# Substitutions in a minibinder against a Mor transcription activator family protein

A lone tryptophan marks one end of the binding site on the target, a Mor transcription activator family protein from Burkholderiales. The site runs across a largely hydrophobic helical surface and includes a loop near the C terminus.

Target sequence: MTERPDLTDLTSEQIAPLEALVSAWPESWQDFARSHYLTLLAQQPDRSPQRLATCARLAADLAQGIARDMGGAQPYINVGTFFAADEKASRIVLAWRAGQPWQAIARVEGVTERRVRQIVEAWKKEVFARIQGTQSSLPLEDA

Starting binder, with 77 residues in three helices: SQERLMRIDARFFRRLMRLAGRLKREGVDPEEAAEEIEELVREIYRSVRRSLSRRERRIVRRMLERYYDVAVELVAQ

This is the structural model for those sequences.
């Protein structure tokens, strides 16, 4: 029997942090995120905004991990522009990847060249950590 | 294949988080708790691996490895 996530025990306010992250995803991937969210919330009664936001972010990240492992070509999972805090950083990284010099990027974005470098280096570390995500503390064997 | 992964995800993530929550409530030492969580993760993988293709096994292994990390962190909080 296949179990589907059931959000009926949560108010709209409690569901909103998850929907803000995943509402543009294909429905099946929203189901992964919903399942994770419900499971995380069930572990403690805390429903503060901080708890809801933390669980929603983690739930979405776990679902994204599965989607990336399935093929990495999931254009329906979009984590970029919905995270307003990263919008400028995302533009900076994209421009740098497109070959624009740090001086030009800094001028366009209204930041220092040092700040551009910091953002690019942070992104490089994040990419490297994602590649190293096969370095789980508990690697499983196929045999 | 995606339906199979959803079923595995929904059932087994719940099992792992329930174990972690219980171990935390019981005050089990984090290192002992990690060993119990590892045993459950390996049991879960063994229970499904024969029914999965080689590609699906890789996906499921990584899924469970992420769940292990979350479970251990929950106990340590």
């Amino acid at each position: 029997m296949t179990e589907r996530p059931d959000l009926t025990d949560l108010t709209s306010e409690q569901i909103a942090p998850l929907e803000a992250l995943v509402s543009a995803w294909p429905e099946s991937w929203q189901d992964f995120a919903r399942s994770h969210y419900l499971t995380l919330l069930a572990q403690q009664p805390d429903r503060s905004p901080q708890r809801l936001a933390t669980c929603a972010r983690l739930a979405a990240d776990l679902a994204q991990g599965i989607a990336r492992d399935m093929g990495g070509a999931q254009p329906y999972i979009n984590v970029g522009t919905f995270f307003a805090a990263d919008e400028k950083a995302s533009r900076i990284v994209l421009a740098w990847r497109a070959g624009q010099p740090w001086q030009a990027i800094a001028r366009v974005e209204g930041v220092t060249e040092r700040r551009v470098r910091q953002i690019v280096e942070a992104w490089k570390k994040e990419v490297f950590a994602r590649i190293q995500g096969t370095q789980s503390s508990l690697p499983l064997e196929d045999a | 294949s995606q339906e199979r992964l959803m079923r595995i995800d929904a059932r087994f993530f719940r099992r792992l988080m329930r174990l972690a929550g219980r171990l935390k409530r019981e005050g089990v030492d984090p290192e002992e708790a990690a060993e119990e969580i590892e045993e459950l993760v390996r049991e879960i993988y063994r229970s499904v691996r024969r029914s999965l293709s080689r590609r699906e096994r890789r996906i499921v292994r990584r899924m469970l490895e992420r769940y292990y990390d979350v479970a251990v962190e929950l106990v340590a909080q």

All structures and binding effects described here are computed, and none is measured in a laboratory. Each mutant is made from, and compared with, the incumbent, the best design up to that point. Substitutions are always in the binder.

## 1. Q2Y

Q2, in helix 1, hydrogen-bonds to target S28 and rests against target W29. Computationally, the binder carrying Q2Y binds comparably to the starting design, which remains the incumbent. The tyrosine lies against target S28 and F32, perhaps making up for the lost hydrogen bond with ring packing.

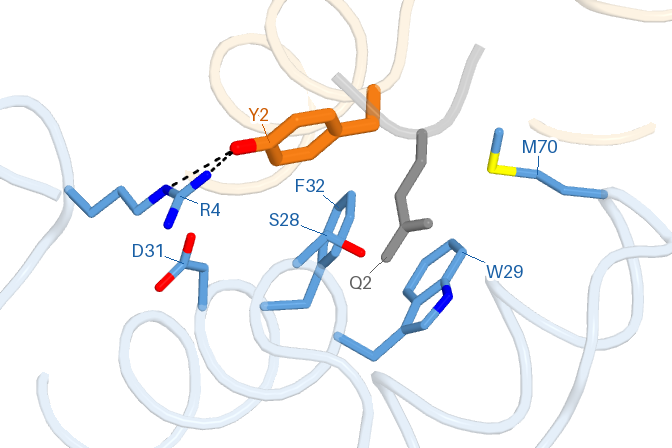
Q2Y, with the old side chain gray, the new one orange and target residues, including S28, W29 and F32, blue. Throughout, dashed lines are the polar contacts of just the one model drawn; the discussion ignores those that don't recur across predictions.

## 2. R18E/E65A

R18, in helix 1, grazes target Q43. E65, in helix 3, lies against target S136, L138, P139 and L140 and hydrogen-bonds to the L140 backbone. As far as predicted binding goes, R18E/E65A is beneficial, and the mutant becomes the incumbent.

E18 still only grazes Q43, and A65 just reaches S136. The binder shifts, bringing its M17 onto target L40 and its Y67 onto target I66, while Q2 loses its bond to target S28. Removing the glutamate may let the helices settle differently, but neither substitution can be credited alone.

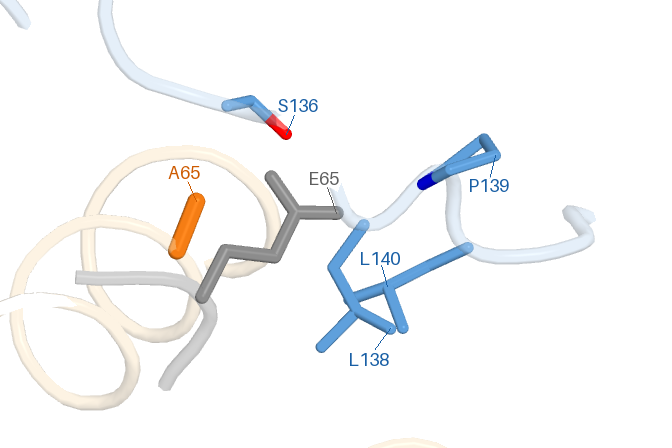
E65A beside target S136, L138, P139 and L140.

## 3. Y45F

Here Y45F is examined, at a helix 2 tyrosine that touches target L140 and hydrogen-bonds to target D142. Predicted binding is essentially unaffected, and Y45 stays. Phenylalanine keeps the L140 contact without the hydrogen bond, suggesting that the hydroxyl contributes little.

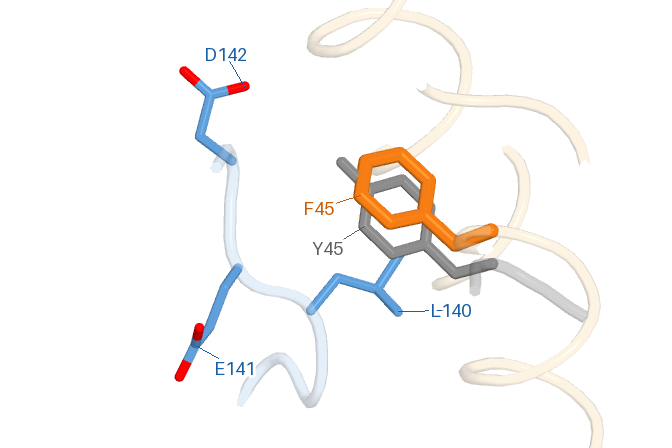
Y45F with target L140, E141 and D142.

## 4. M63Q

M63, in helix 3, sits against target I66. Computationally, the binder carrying M63Q binds far more favorably than the incumbent and replaces it.

Glutamine keeps the I66 contact and adds a hydrogen bond to the backbone of target L62. Nearby, binder I59 gains contact with target I66 and D69, although some interactions lapse, including the bond from binder D9 to target H36. Glutamine has about the reach of methionine but ends in an amide, so it probably anchors helix 3 with a directional bond while filling similar space.

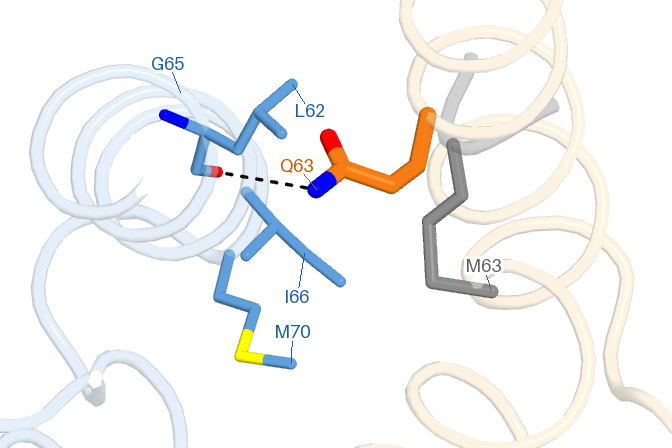
M63Q among target L62, G65, I66 and M70.

## 5. R55N

R55, early in helix 3, touches target M70 and hydrogen-bonds to its backbone. For modelled binding, R55N is neutral, and it is not kept. The shorter asparagine has no lasting target contact, but binder R58 gains a bond to the backbone of target D69, which may compensate.

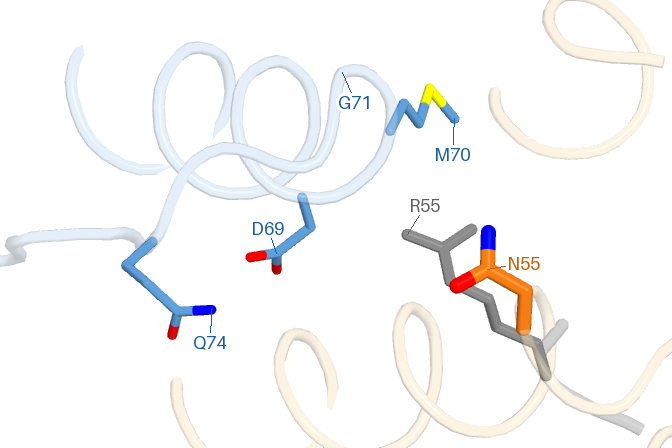
R55N near target D69, M70 and G71.

## 6. M6L

Here M6L is examined, where the helix 1 methionine meets target S28, W29 and F32. Predicted binding is enhanced, and the substitution is carried forward. Leucine retains W29 and F32 and exchanges S28 for target I66, while binder Q2 regains W29. A compact, branched side chain plausibly fits this hydrophobic cluster better than a flexible one.

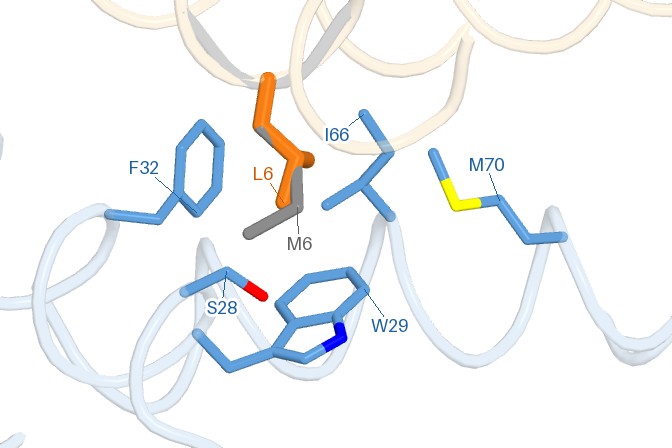
M6L among target S28, W29, F32 and I66, with the old binder overlaid on the new pose.

## 7. R62K

R62, in helix 3, lies against target D69 and forms a salt bridge with it. In the model, the R62K mutant binds much like the incumbent, which stands. Lysine keeps the charge but scarcely reaches D69. The bridge may be dispensable because binder R66 also pairs with that aspartate.

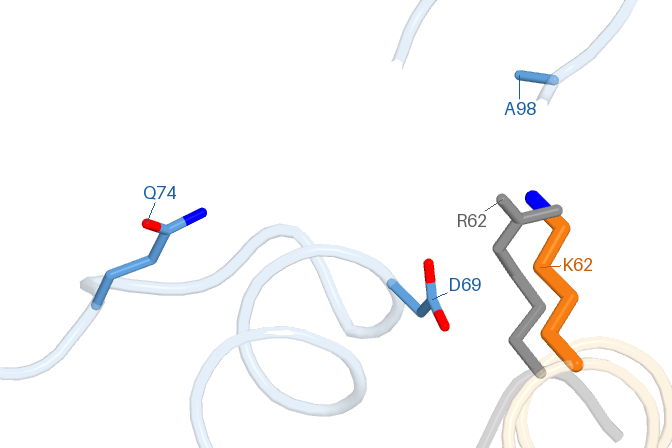
R62K with target D69, Q74 and A98.

## 8. E38Q

E38, in helix 2, rests on target L138. As far as predicted binding goes, E38Q is detrimental, and E38 is retained.

The binder moves, and Q38 hydrogen-bonds to the backbones of target W96 and Q100. Helix 2 gives up contacts with target P139, L140 and D142. Unlike a carboxylate, the amide can donate hydrogen bonds, which may favor an alternative placement at the expense of the C-terminal loop.

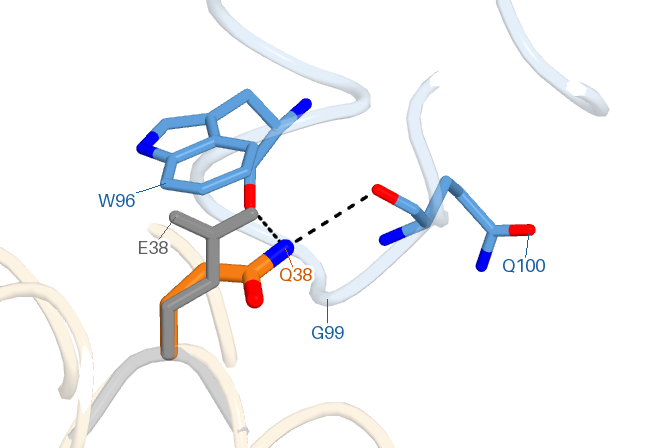
E38Q beside target W96, G99 and Q100, with the old binder overlaid on the new pose.

## 9. R57Q

Here R57Q is examined, at a helix 3 arginine that forms a salt bridge with target D142. Computed binding is about the same, so R57 stays. Glutamine makes no persistent target contact, but binder R61 also pairs with D142 and may suffice.

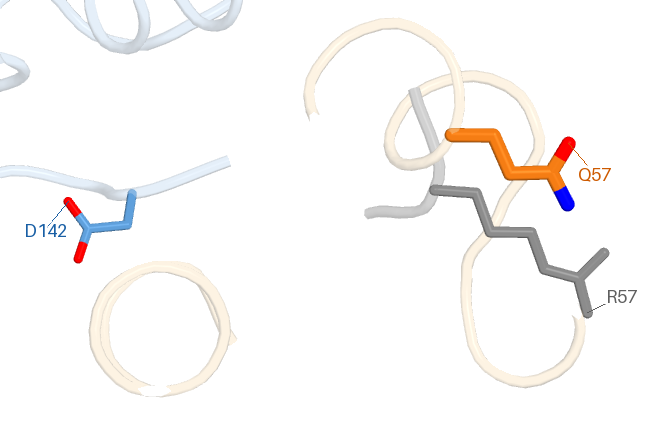
R57Q and target D142.

## 10. L74H

L74, near the end of helix 3, touches target Q43. Computationally, the binder carrying L74H binds comparably to the incumbent and is set aside. Histidine reaches both Q43 and target Q44, while binder R25 loses a hydrogen bond to Q43. Gains and losses at this polar edge appear to balance.

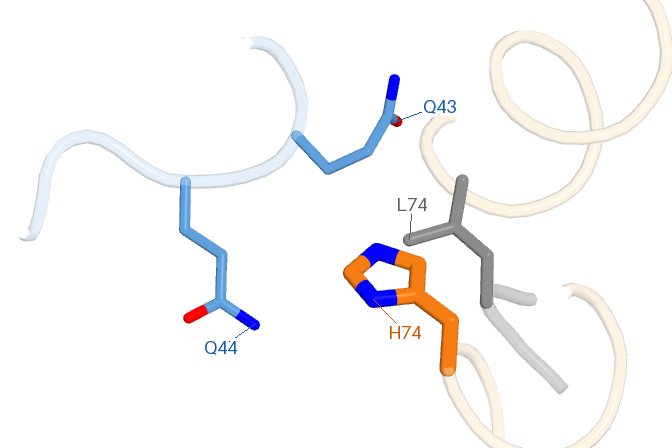
L74H beside target Q43 and Q44.

## 11. V60L

V60, in helix 3, has no stable contact with the target. For predicted binding, V60L is detrimental, and valine is kept. Leucine makes no stable contact either, yet binder Q2 leaves target W29 and binder Y45 loses its bond to target D142. The contacts do not readily explain the result, though the extra bulk might disturb the binder's own packing.

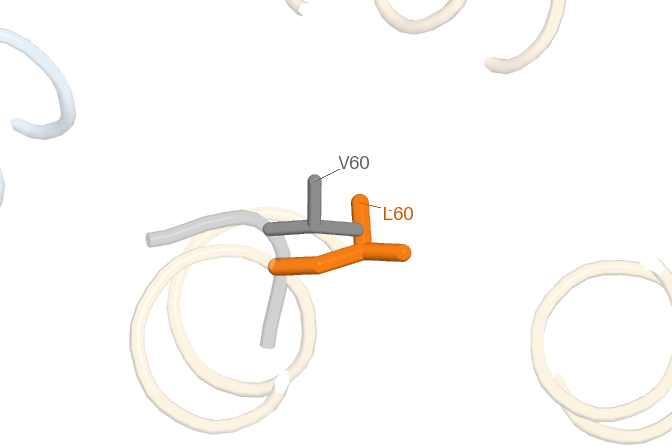
V60L, with no target residue near enough to draw.

## 12. Q2R/E43R

Here Q2R/E43R is examined. Q2 now lies against target W29 and M70, whereas binder E43, in helix 2, has no regular partner on the target. Predicted binding is diminished, and the incumbent stands.

R2 keeps only M70, and R43 stays off the interface. The pose changes, separating binder L6 from target I66 and breaking the bond from binder R25 to target Q43. A loosened hydrophobic cluster could be responsible, but this mutant cannot distinguish the two substitutions.

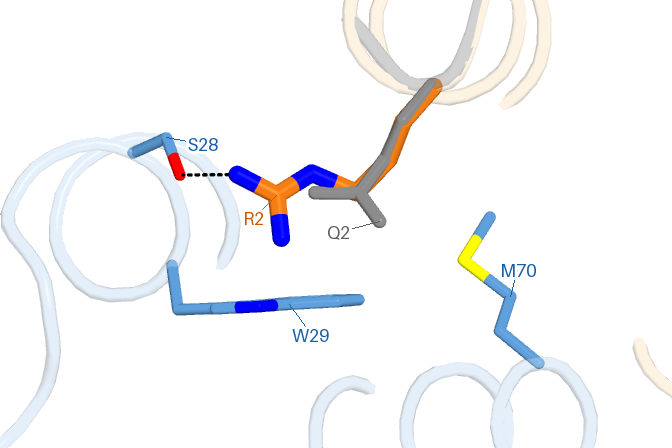
Q2R near target S28, W29 and M70, with the old binder overlaid on the new pose.

## 13. R42F

R42, in helix 2, hydrogen-bonds to the backbone of target P139 and leans on target L140. In the model, the R42F mutant binds on a par with the incumbent and is not adopted. The ring preserves the L140 contact without the bond, so nonpolar packing may be enough here.

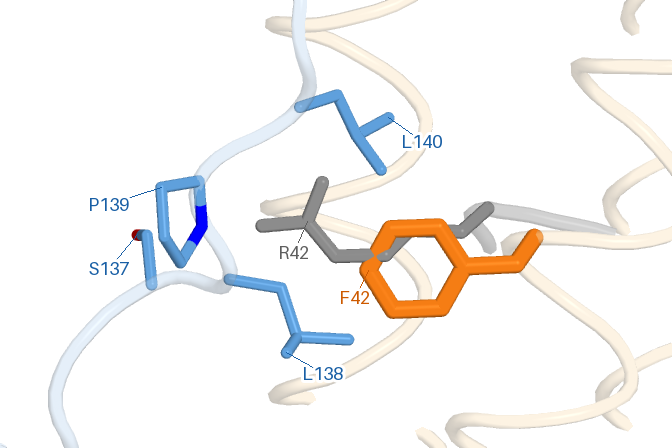
R42F alongside target S137, L138, P139 and L140.

## 14. E38D/R62V

E38 touches target L138, and R62 forms its salt bridge with target D69. As far as computed binding goes, E38D/R62V is neutral, and neither substitution is kept. D38 has no lasting target contact, and V62 meets target A98 instead of D69. Unless the effects cancel, both old contacts seem expendable, suggesting that E38Q suffers from more than the loss of L138.

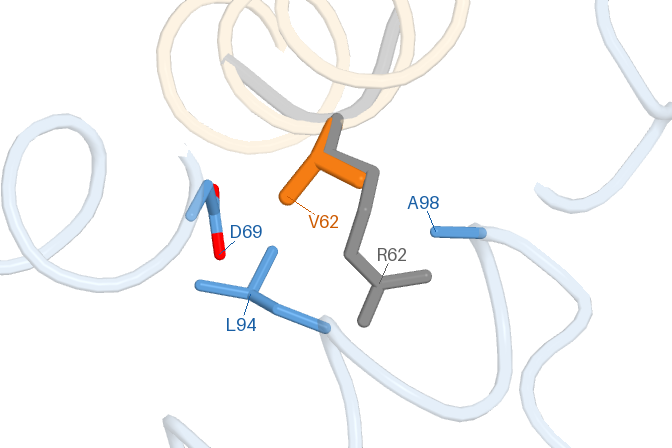
R62V with target D69, L94 and A98, the old binder overlaid on the new pose.

## 15. Q2R/L74H

Here Q2R/L74H is examined, replacing the glutamine against target W29 and M70 and the leucine against target Q43. Modelled binding is diminished, leaving the incumbent in place.

R2 retains both neighbors and H74 adds target Q44, but the binder shifts and its R25 and Y45 lose their hydrogen bonds to the target. Because L74H alone is neutral and both Q2R mutants fare worse, arginine is the likelier cause, although it is never tested alone. The earlier tolerance of tyrosine points to charge more than size.

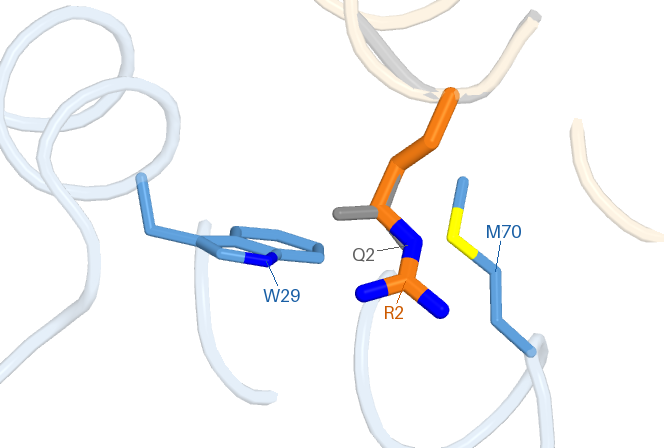
Q2R beside target W29 and M70, with the old binder overlaid on the new pose.

## 16. R49M

R49, in helix 2, now only brushes target D142. Computationally, the binder carrying R49M binds similarly to the incumbent, which is retained. Methionine settles against target D142 and A143, but packing on a presumably mobile chain end may be worth little.

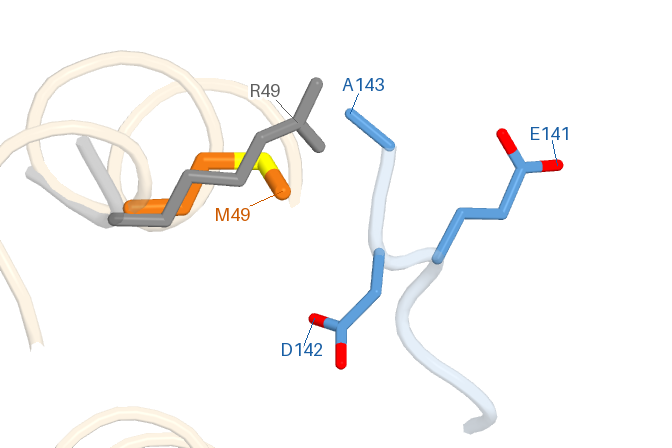
R49M with target E141, D142 and A143.

## 17. E73A

E73, late in helix 3, makes no consistent target contact. For predicted binding, E73A is neutral, and it is not carried forward. A73 and its neighbor L74 both gain contact with target F83, outside the main site, but this peripheral packing apparently adds little.

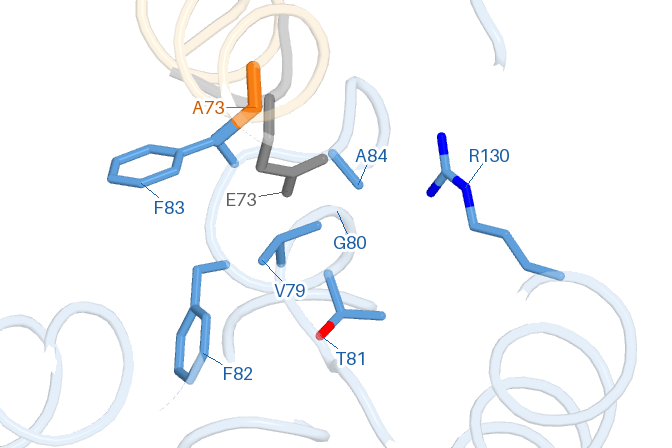
E73A near target V79 through A84 and R130.

## The final design and what the target favors

The best design carries M6L/R18E/M63Q/E65A. It is predicted to bind far better than the starting binder, and its interface is modelled with confidence.

Final sequence: SQERLLRIDARFFRRLMELAGRLKREGVDPEEAAEEIEELVREIYRSVRRSLSRRERRIVRRQLARYYDVAVELVAQ

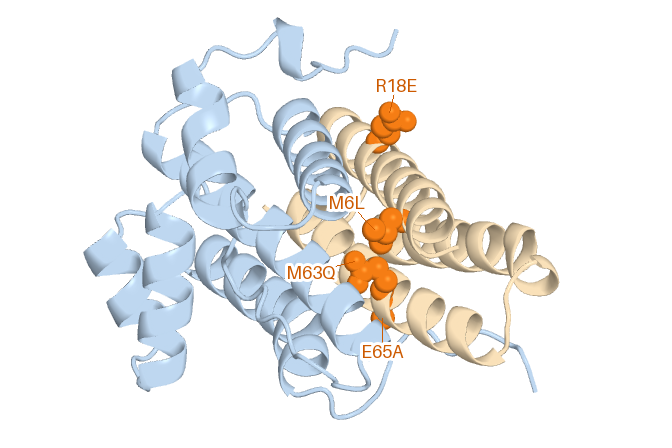
The final complex, with the target pale blue, the binder pale orange and side chains that differ from the start as orange spheres.

The predictions favor hydrophobic packing on the target's helices, combined with a well-placed polar group. The clearest preferences are glutamine at binder position 63, bonded to the backbone of target L62, and leucine at position 6, against target W29, F32 and I66. E18 and A65 are favored as a pair. Binder F13 and Y67 cover target H36 and L62, and binder I59 meets target I66 and M70, though these positions are not varied.

Binder V41, L64 and Y68, also unvaried, give target L138 and L140 a nonpolar surface. The surrounding polar contacts, from binder positions 42, 45, 55, 57 and 62, can each be surrendered with little predicted cost, and extra peripheral packing from 49, 73 or 74 brings no clear gain. The predictions argue against glutamine at 38, leucine in place of valine at 60 and, less certainly, arginine at 2.